The target is a Mor transcription activator domain-containing protein from Alteromonadales.

Target sequence: MSQSERSAAFLVDMLIHTETMLTEFGIEKDKAAEMAQNIVDQLRQTYGGEQFYFPRGDSLDVTLSHHKIYAKFRGHNHVQLSKEFDVSVTHIYRVVKAIQSAEAARRQPGLF

Starting binder: SVDYEKIYKGVIDHIRELKKKGEGLMSLEKFKEQMKQLAQLIIDAFFDFLEEKGVADKEEKDKVLERIKKEIDKL

Modelled complex:
């Protein structure tokens, strides 16, 4: 699993679990989702440029979808991914290029 | 009434699961810093909700938040 995919999974797990926990505290599901998204967005604003690749303005669902596509990319399987994810081949090219460009531009030290 | 033990346990369990996912992504010191901020944001948001319901208790908010932060320091 790439570091980009691990970073996305970390934030998506944070979002999903925060929403679930707020619902278990008694908050209605739609409000809990809004609260969880706002909480995670504030953390992304604080730490997003230093630690993780997430374009500002994208939802975390979109970000995870893009990293799932990239994790299965093998260099030339754009059409297979287009069919698997039910998106255009042009979309697959755009996603792959965006993540490759971001990874090439980025270095992040500081590991457990 | 508000179950502050459930709130404490829910937040701490969440952070422990995130620790497993965060291994190799950041230093332990950075992880603890981020988790204290996460806990602060969750507790603040939840208490805003409790204020809307008329059942907020600032003393209990401060107690549960301090307890969470101390547990994070032990990770």
């Amino acid at each position: 699993m790439s570091q980009s995919e691990r970073s996305a999974a970390f934030l998506v797990d944070m979002l999903i679990h925060t929403e679930t926990m707020l619902t278990e505290f008694g908050i209605e599901k739609d409000k809990a989702a809004e609260m969880a998204q706002n909480i995670v967005d504030q953390l992304r604003q604080t730490y997003g440029g230093e630690q993780f690749y997430f374009p500002r303005g994208d939802s975390l669902d979109v970000t995870l979808s893009h990293h799932k596509i990239y994790a299965k990319f093998r260099g030339h399987n754009h059409v297979q991914l287009s069919k698997e994810f039910d998106v255009s081949v042009t979309h697959i090219y755009r996603v792959v290029k965006a993540i490759q460009s971001a990874e090439a531009a980025r270095r992040q030290p500081g590991l457990f | 009434s508000v179950d502050y033990e459930k709130i404490y346990k829910g937040v701490i369990d969440h952070i422990r699961e995130l620790k497993k996912k965060g291994e190799g992504l950041m230093s332990l010191e950075k992880f603890k810093e981020q988790m204290k901020q996460l806990a602060q944001l969750i507790i603040d948001a939840f208490f805003d909700f409790l204020e809307e319901k008329g059942v907020a208790d600032k003393e209990e908010k401060d107690k549960v938040l301090e307890r969470i932060k101390k547990e994070i320091d032990k990770l």

All structures and binding outcomes here are computed, and none come from measurement.

Carrying Ile7Leu+Leu41Tyr+Ile42Leu, the binder is predicted to attach less firmly. Leu7 still meets target Phe25, Tyr41 adds a hydrogen bond to target Thr46, and Leu42 trades target Thr18 for Leu22. Elsewhere, binder Lys6 loses its hydrogen bond to the target's Glu24 backbone and binder Leu38 leaves target Met14, which may outweigh the gain. The starting sequence remains the working design.

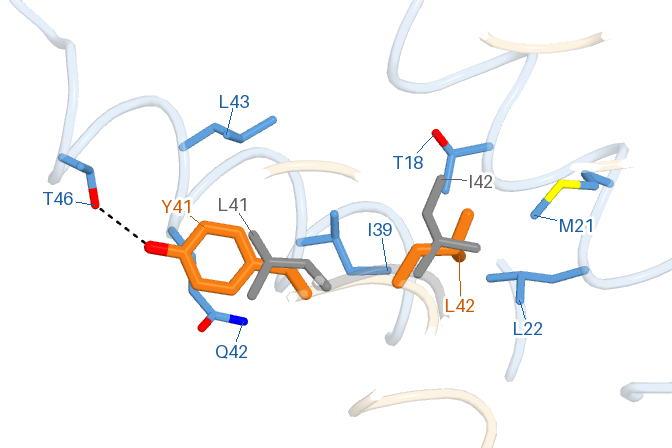
Leu41Tyr+Ile42Leu near target Leu22, Ile39 and Thr46, with old side chains gray, new ones orange and target residues blue. Only one of the repeated predictions is pictured each time, with dashes for its possible hydrogen bonds; the text goes by what most predictions agree on, which may be fewer bonds.

Gly10Leu+Met26Val would seem to leave predicted affinity far lower. Leu10 reaches target Met21, Glu24 and Phe25, where glycine only grazed Met21. In the binder's loop, however, Val26 gains target Gln51 but gives up Phe10 and Phe112, including a backbone hydrogen bond to the latter. Valine may be too short for this aromatic patch, though either edit could be responsible.

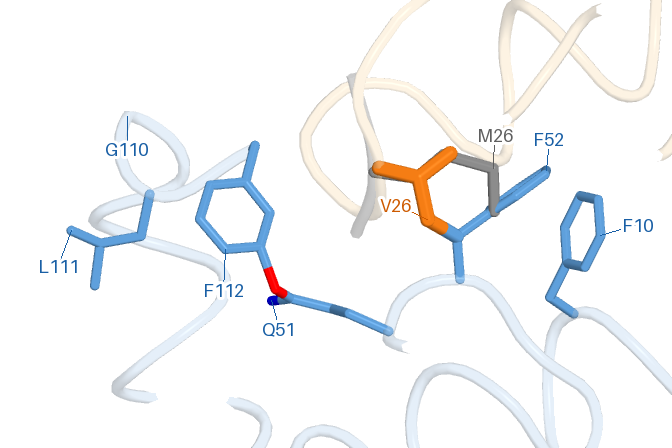
Met26Val beside target Phe10, Gln51, Phe52 and Phe112.

For His14Ile+Glu17Lys, the computed verdict is strongly stabilizing for binding. In the binder's first helix, His14 lay against target Met14 and His17 and hydrogen-bonded to Thr18; isoleucine instead rests on target His17 and Met21. Lys17 also reaches target His17, whereas glutamate had no lasting partner. Plausibly, isoleucine suits the greasy methionine and lysine suits the nearby negative charge of target Asp13. Both edits enter the working design.

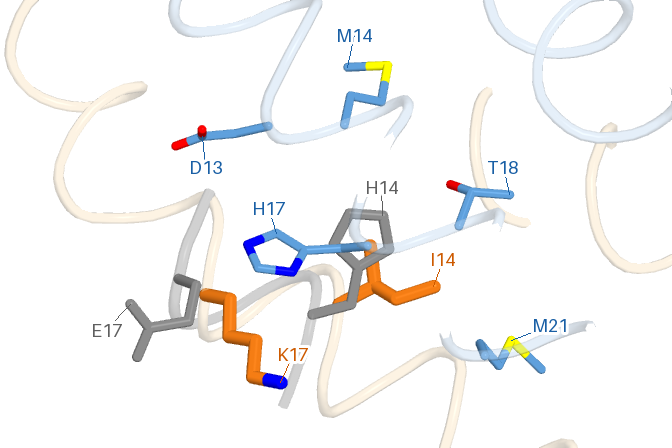
His14Ile+Glu17Lys with target Asp13, Met14, His17, Thr18 and Met21.

Applied to this new working design, Lys17Glu+Gln37Arg is predicted to hurt binding. Glu17 still touches target His17, while Arg37, in the second helix, shifts from target Tyr47 to Leu43. Either the restored negative charge or the departure from the tyrosine could be the cost, and neither edit is kept.

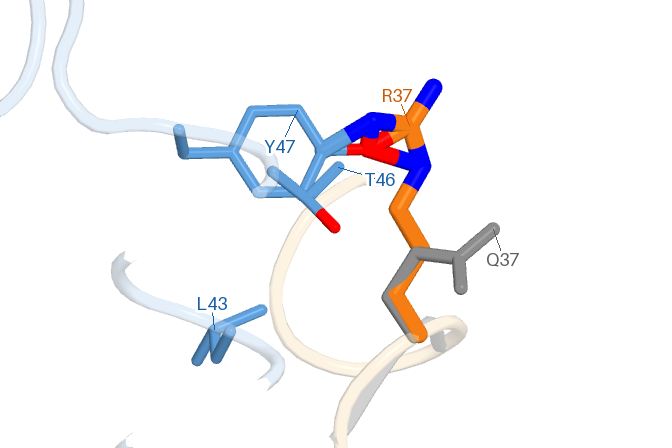
Gln37Arg near target Leu43 and Tyr47, with the old binder laid onto the new pose.

With Gly10Glu+Ile14Ser+Lys21Leu, the modelled grip is far worse. Glu10 puts a negative charge beside target Glu24. Ser14 keeps isoleucine's partners but offers them less nonpolar surface, and Leu21 stays against target Phe10 and Asp13 without lysine's salt bridge to Asp13. Each is a believable liability, but their shares can't be separated.

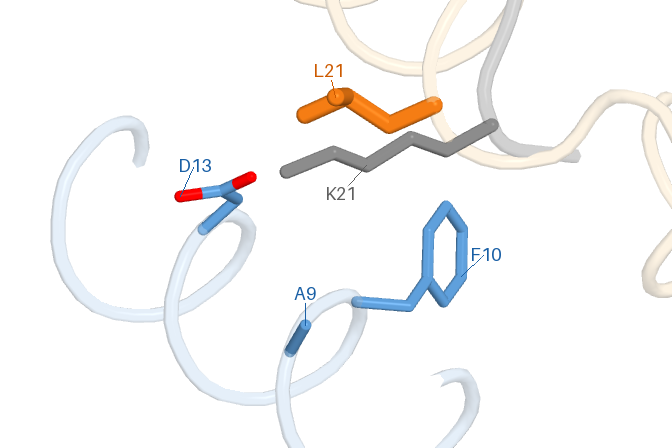
Lys21Leu beside target Ala9, Phe10 and Asp13.

Carrying Lys6Arg+Leu25Tyr+Gln34Leu, the binder is expected to attach about as firmly as before. Arg6 reproduces lysine's contacts, and Tyr25 adds a hydrogen bond to the backbone of target Phe52. Leu34 keeps target Tyr47 and Phe52 while extending to Phe10, Leu43 and Phe54. The contacts don't explain why these additions bring no benefit, and the working design is unchanged.

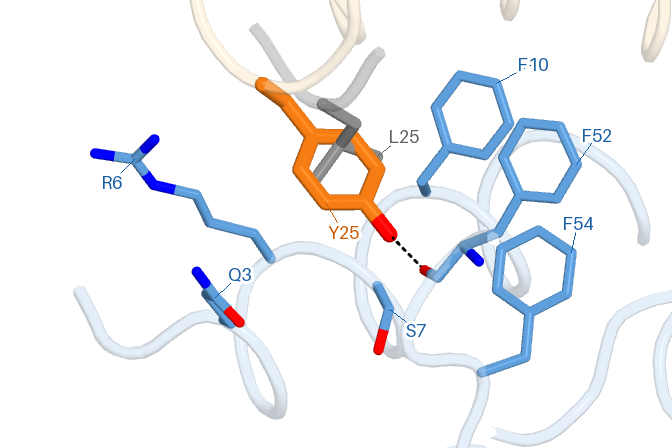
Leu25Tyr among target Arg6, Ser7, Phe10 and Phe52.

It appears that Lys21Leu+Leu25Asn leaves computed affinity far lower. The binder can no longer be placed reliably, so its new contacts are unknown. Previously, Lys21 paired with target Asp13 and Leu25 lay across target Arg6, Ser7 and Phe10. Removing both a charge and a hydrophobic side chain may unfasten this end of the first helix.

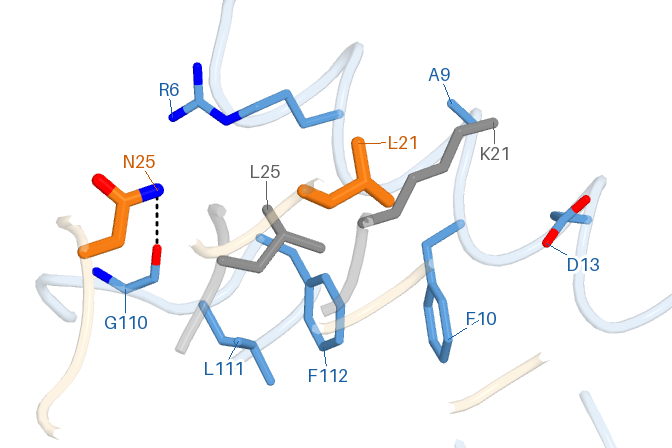
Lys21Leu+Leu25Asn with target Arg6, Phe10 and Asp13.

The predicted verdict on Ile7Phe+Leu18Phe is strongly destabilizing for binding. Ile7 had rested on target Phe25, and Leu18 had nestled among target Phe10, Asp13 and Met14. Aromatic rings may be too bulky for one or both sites, but there is no trustworthy bound arrangement in which to check that.

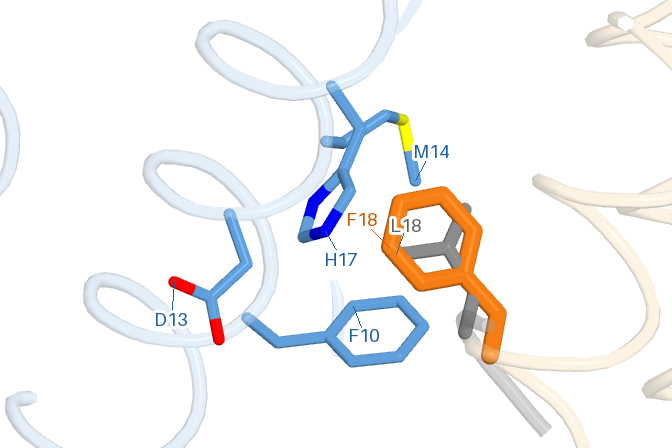
Leu18Phe near target Phe10, Asp13, Met14 and His17.

Applied to the working design, Met26Arg+Phe31Arg is predicted to be highly detrimental to binding. Both original side chains covered target Phe10, and Met26 also met target Phe52. Neither arginine finds a lasting partner, and binder Leu25 slips off target Ser7 and Phe10 as well. This aromatic surface probably prefers nonpolar cover to charged groups that need water around them.

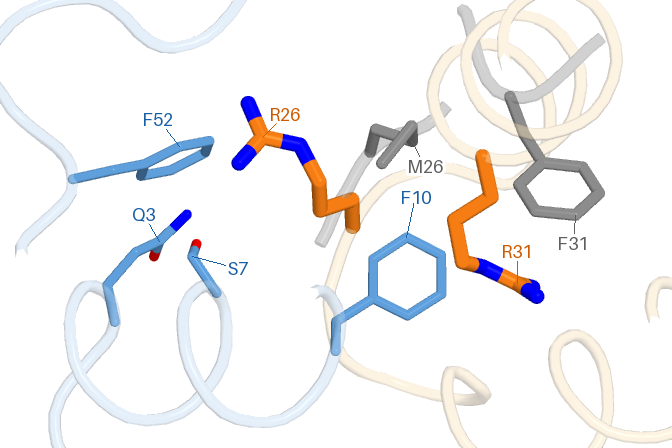
Met26Arg+Phe31Arg with target Ser7, Phe10 and Phe52.

With Leu18Pro+Phe49Tyr, the binder is expected to grip far worse. No dependable complex emerges to compare with the old one, where Leu18 met target Phe10, Asp13 and Met14, and Phe49 met target Ile27, Lys31 and Met35. Proline is the likelier culprit, since it lacks the backbone NH that holds a helix together.

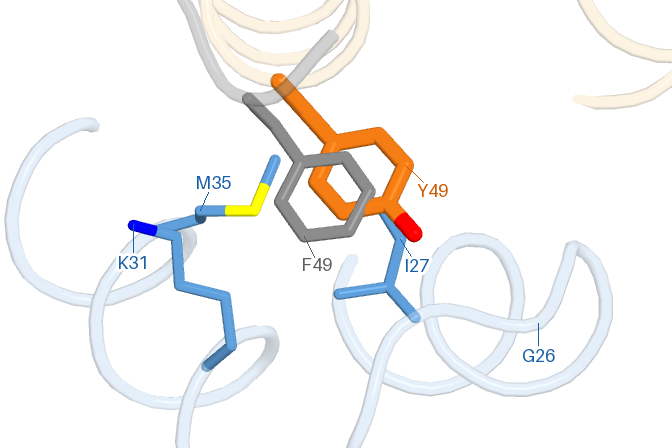
Phe49Tyr near target Ile27, Lys31 and Met35.

Carrying Ile14Ser+Lys21Leu+Phe46Leu, the binder is predicted to attach far less firmly. Ser14 loses target Met21 and only brushes His17, while Leu21 again forfeits the salt bridge to target Asp13. Leu46 retains target Phe25 but not Met21, Leu22 or Ile27. Contact thins along both binder helices, which probably accounts for the drop.

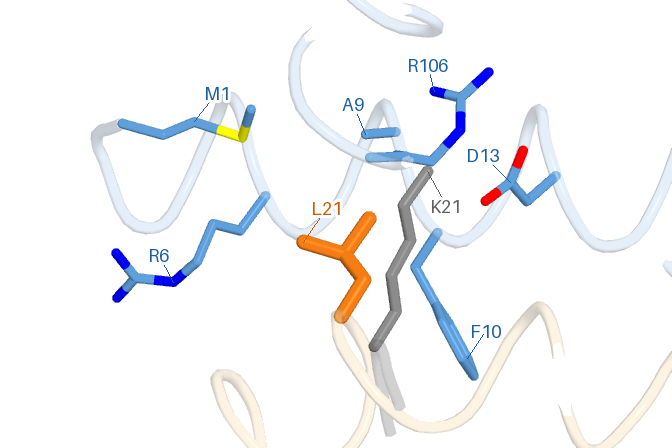
Lys21Leu with target Arg6, Ala9, Phe10 and Asp13.

Lys9Glu+Gln34Leu seems to leave predicted affinity about where it was. Binder position 9 has no regular partner with either charge. Leu34 once more adds target Phe10, Leu43 and Phe54 to glutamine's contacts, so leucine looks tolerated here without being an evident gain. The edits are not carried forward.

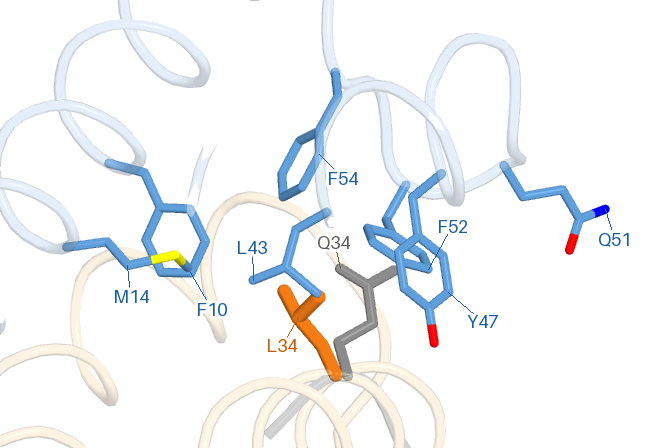
Gln34Leu among target Phe10, Leu43, Tyr47, Phe52 and Phe54.

For Lys6Val+Gly22Trp, the modelled verdict is destabilizing for binding. Val6 loses both the hydrogen bond to the target's Glu24 backbone and the contact with target Phe25, presumably because it lacks the reach and donor group that lysine and arginine share. Trp22, for all its size, only skims target Phe10, as glycine did.

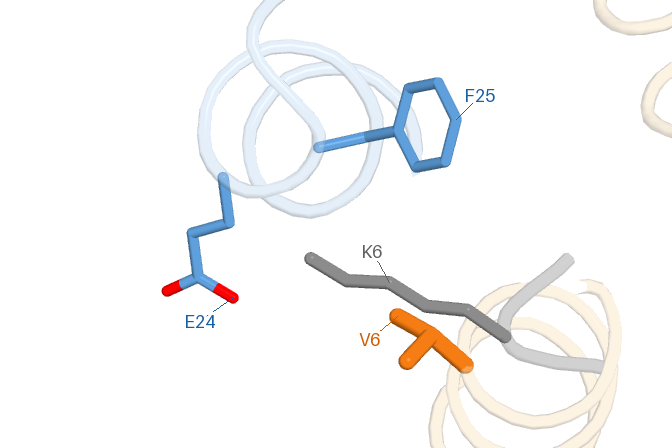
Lys6Val beside target Glu24 and Phe25.

Applied to this binder, Ile7Met+Gln34Glu+Leu38Lys is predicted to damage binding severely. The original residues met target Phe25, the Tyr47 and Phe52 patch, and Met14 respectively, but the variant's placement is too uncertain to read. Burying new charges at binder positions 34 and 38 against largely nonpolar surface is a reasonable suspect.

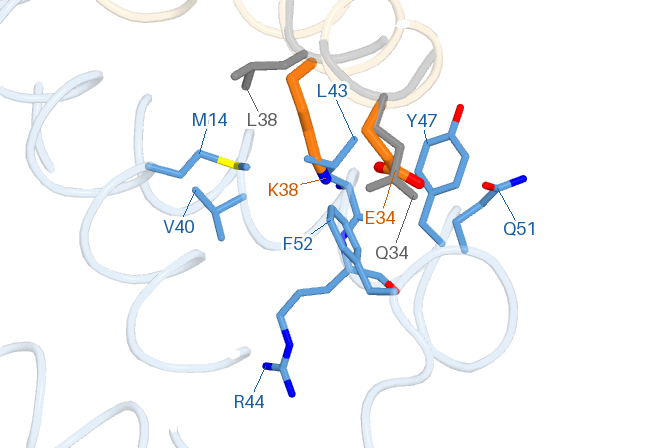
Gln34Glu+Leu38Lys near target Met14, Leu43 and Tyr47, with the variant laid onto the earlier design's pose.

With Lys17Glu+Ala45Lys, the computed grip is worse. Glu17 still meets target His17 and Lys45 still meets target Ile39, though binder Phe46 loses target Leu22. This design and the earlier one containing Lys17Glu both decline, which hints that lysine is preferred there. A charged residue against the target's isoleucine could also contribute.

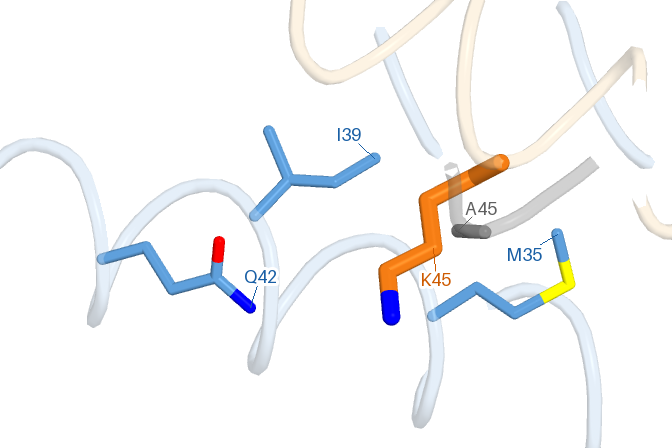
Ala45Lys near target Met35, Ile39 and Gln42.

Carrying Gln37Asp+Phe46Val+Phe49Tyr, the binder is predicted to attach more firmly. Asp37 keeps glutamine's contact with target Tyr47 and adds a hydrogen bond to it, a natural role for a carboxylate beside a tyrosine hydroxyl. Val46 only grazes the patch phenylalanine covered, and Tyr49 keeps target Ile27 while leaving Lys31 and Met35. Meanwhile, binder Leu50 settles onto target Phe25. The hydrogen bond and this repacking may outweigh the losses, though no edit can be credited alone. All three join the working design.

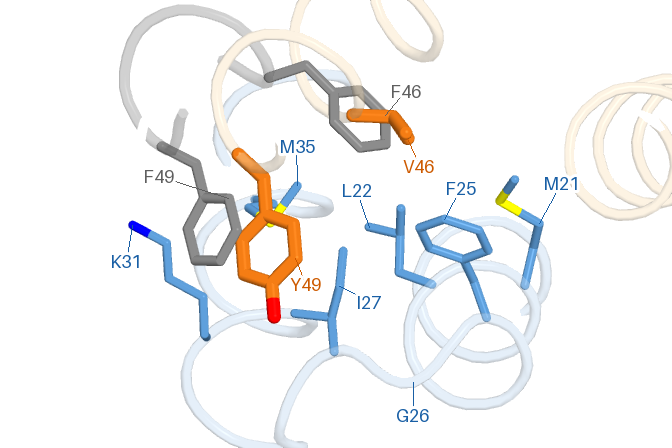
Phe46Val+Phe49Tyr with target Met21, Leu22, Phe25, Ile27 and Met35.

The best design overall is His14Ile+Glu17Lys+Gln37Asp+Phe46Val+Phe49Tyr, which has a confidently modelled interface and is predicted to bind far better than the start.

Final binder: SVDYEKIYKGVIDIIRKLKKKGEGLMSLEKFKEQMKDLAQLIIDAVFDYLEEKGVADKEEKDKVLERIKKEIDKL

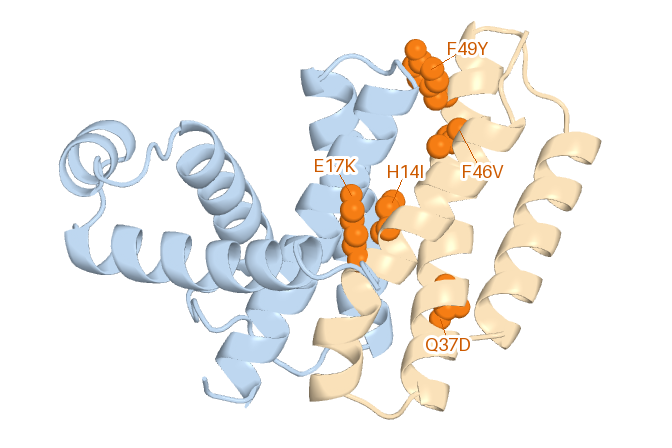
The whole final complex, with the target pale blue, the binder pale orange and side chains that differ from the start as orange spheres.

Against this target, the predictions favor a hydrophobic face with a few well-placed polar groups. Binder Leu18, Leu25, Met26 and Phe31 cover target Phe10. Binder Ile14, Leu38, Leu41, Ile42 and Ala45 line the target surface formed by Met14, Met21, Ile39 and Leu43, while binder Ile7, Tyr49 and Leu50 meet the target's Phe25 and Ile27 patch. In that company, binder position 46 can be as small as valine.

Among polar binder residues, the favored choices are a long hydrogen-bond donor at 6 for the target's Glu24 backbone, lysines at 17 and 21 by target His17 and Asp13, and aspartate at 37 for target Tyr47. Since the edits all came in groups, each preference is an inference. The predictions argue against charges at binder positions 26, 31 and 38, an acid facing target Glu24, serine at binder position 14, proline or an aromatic ring at 18, and giving up the salt bridge from binder Lys21.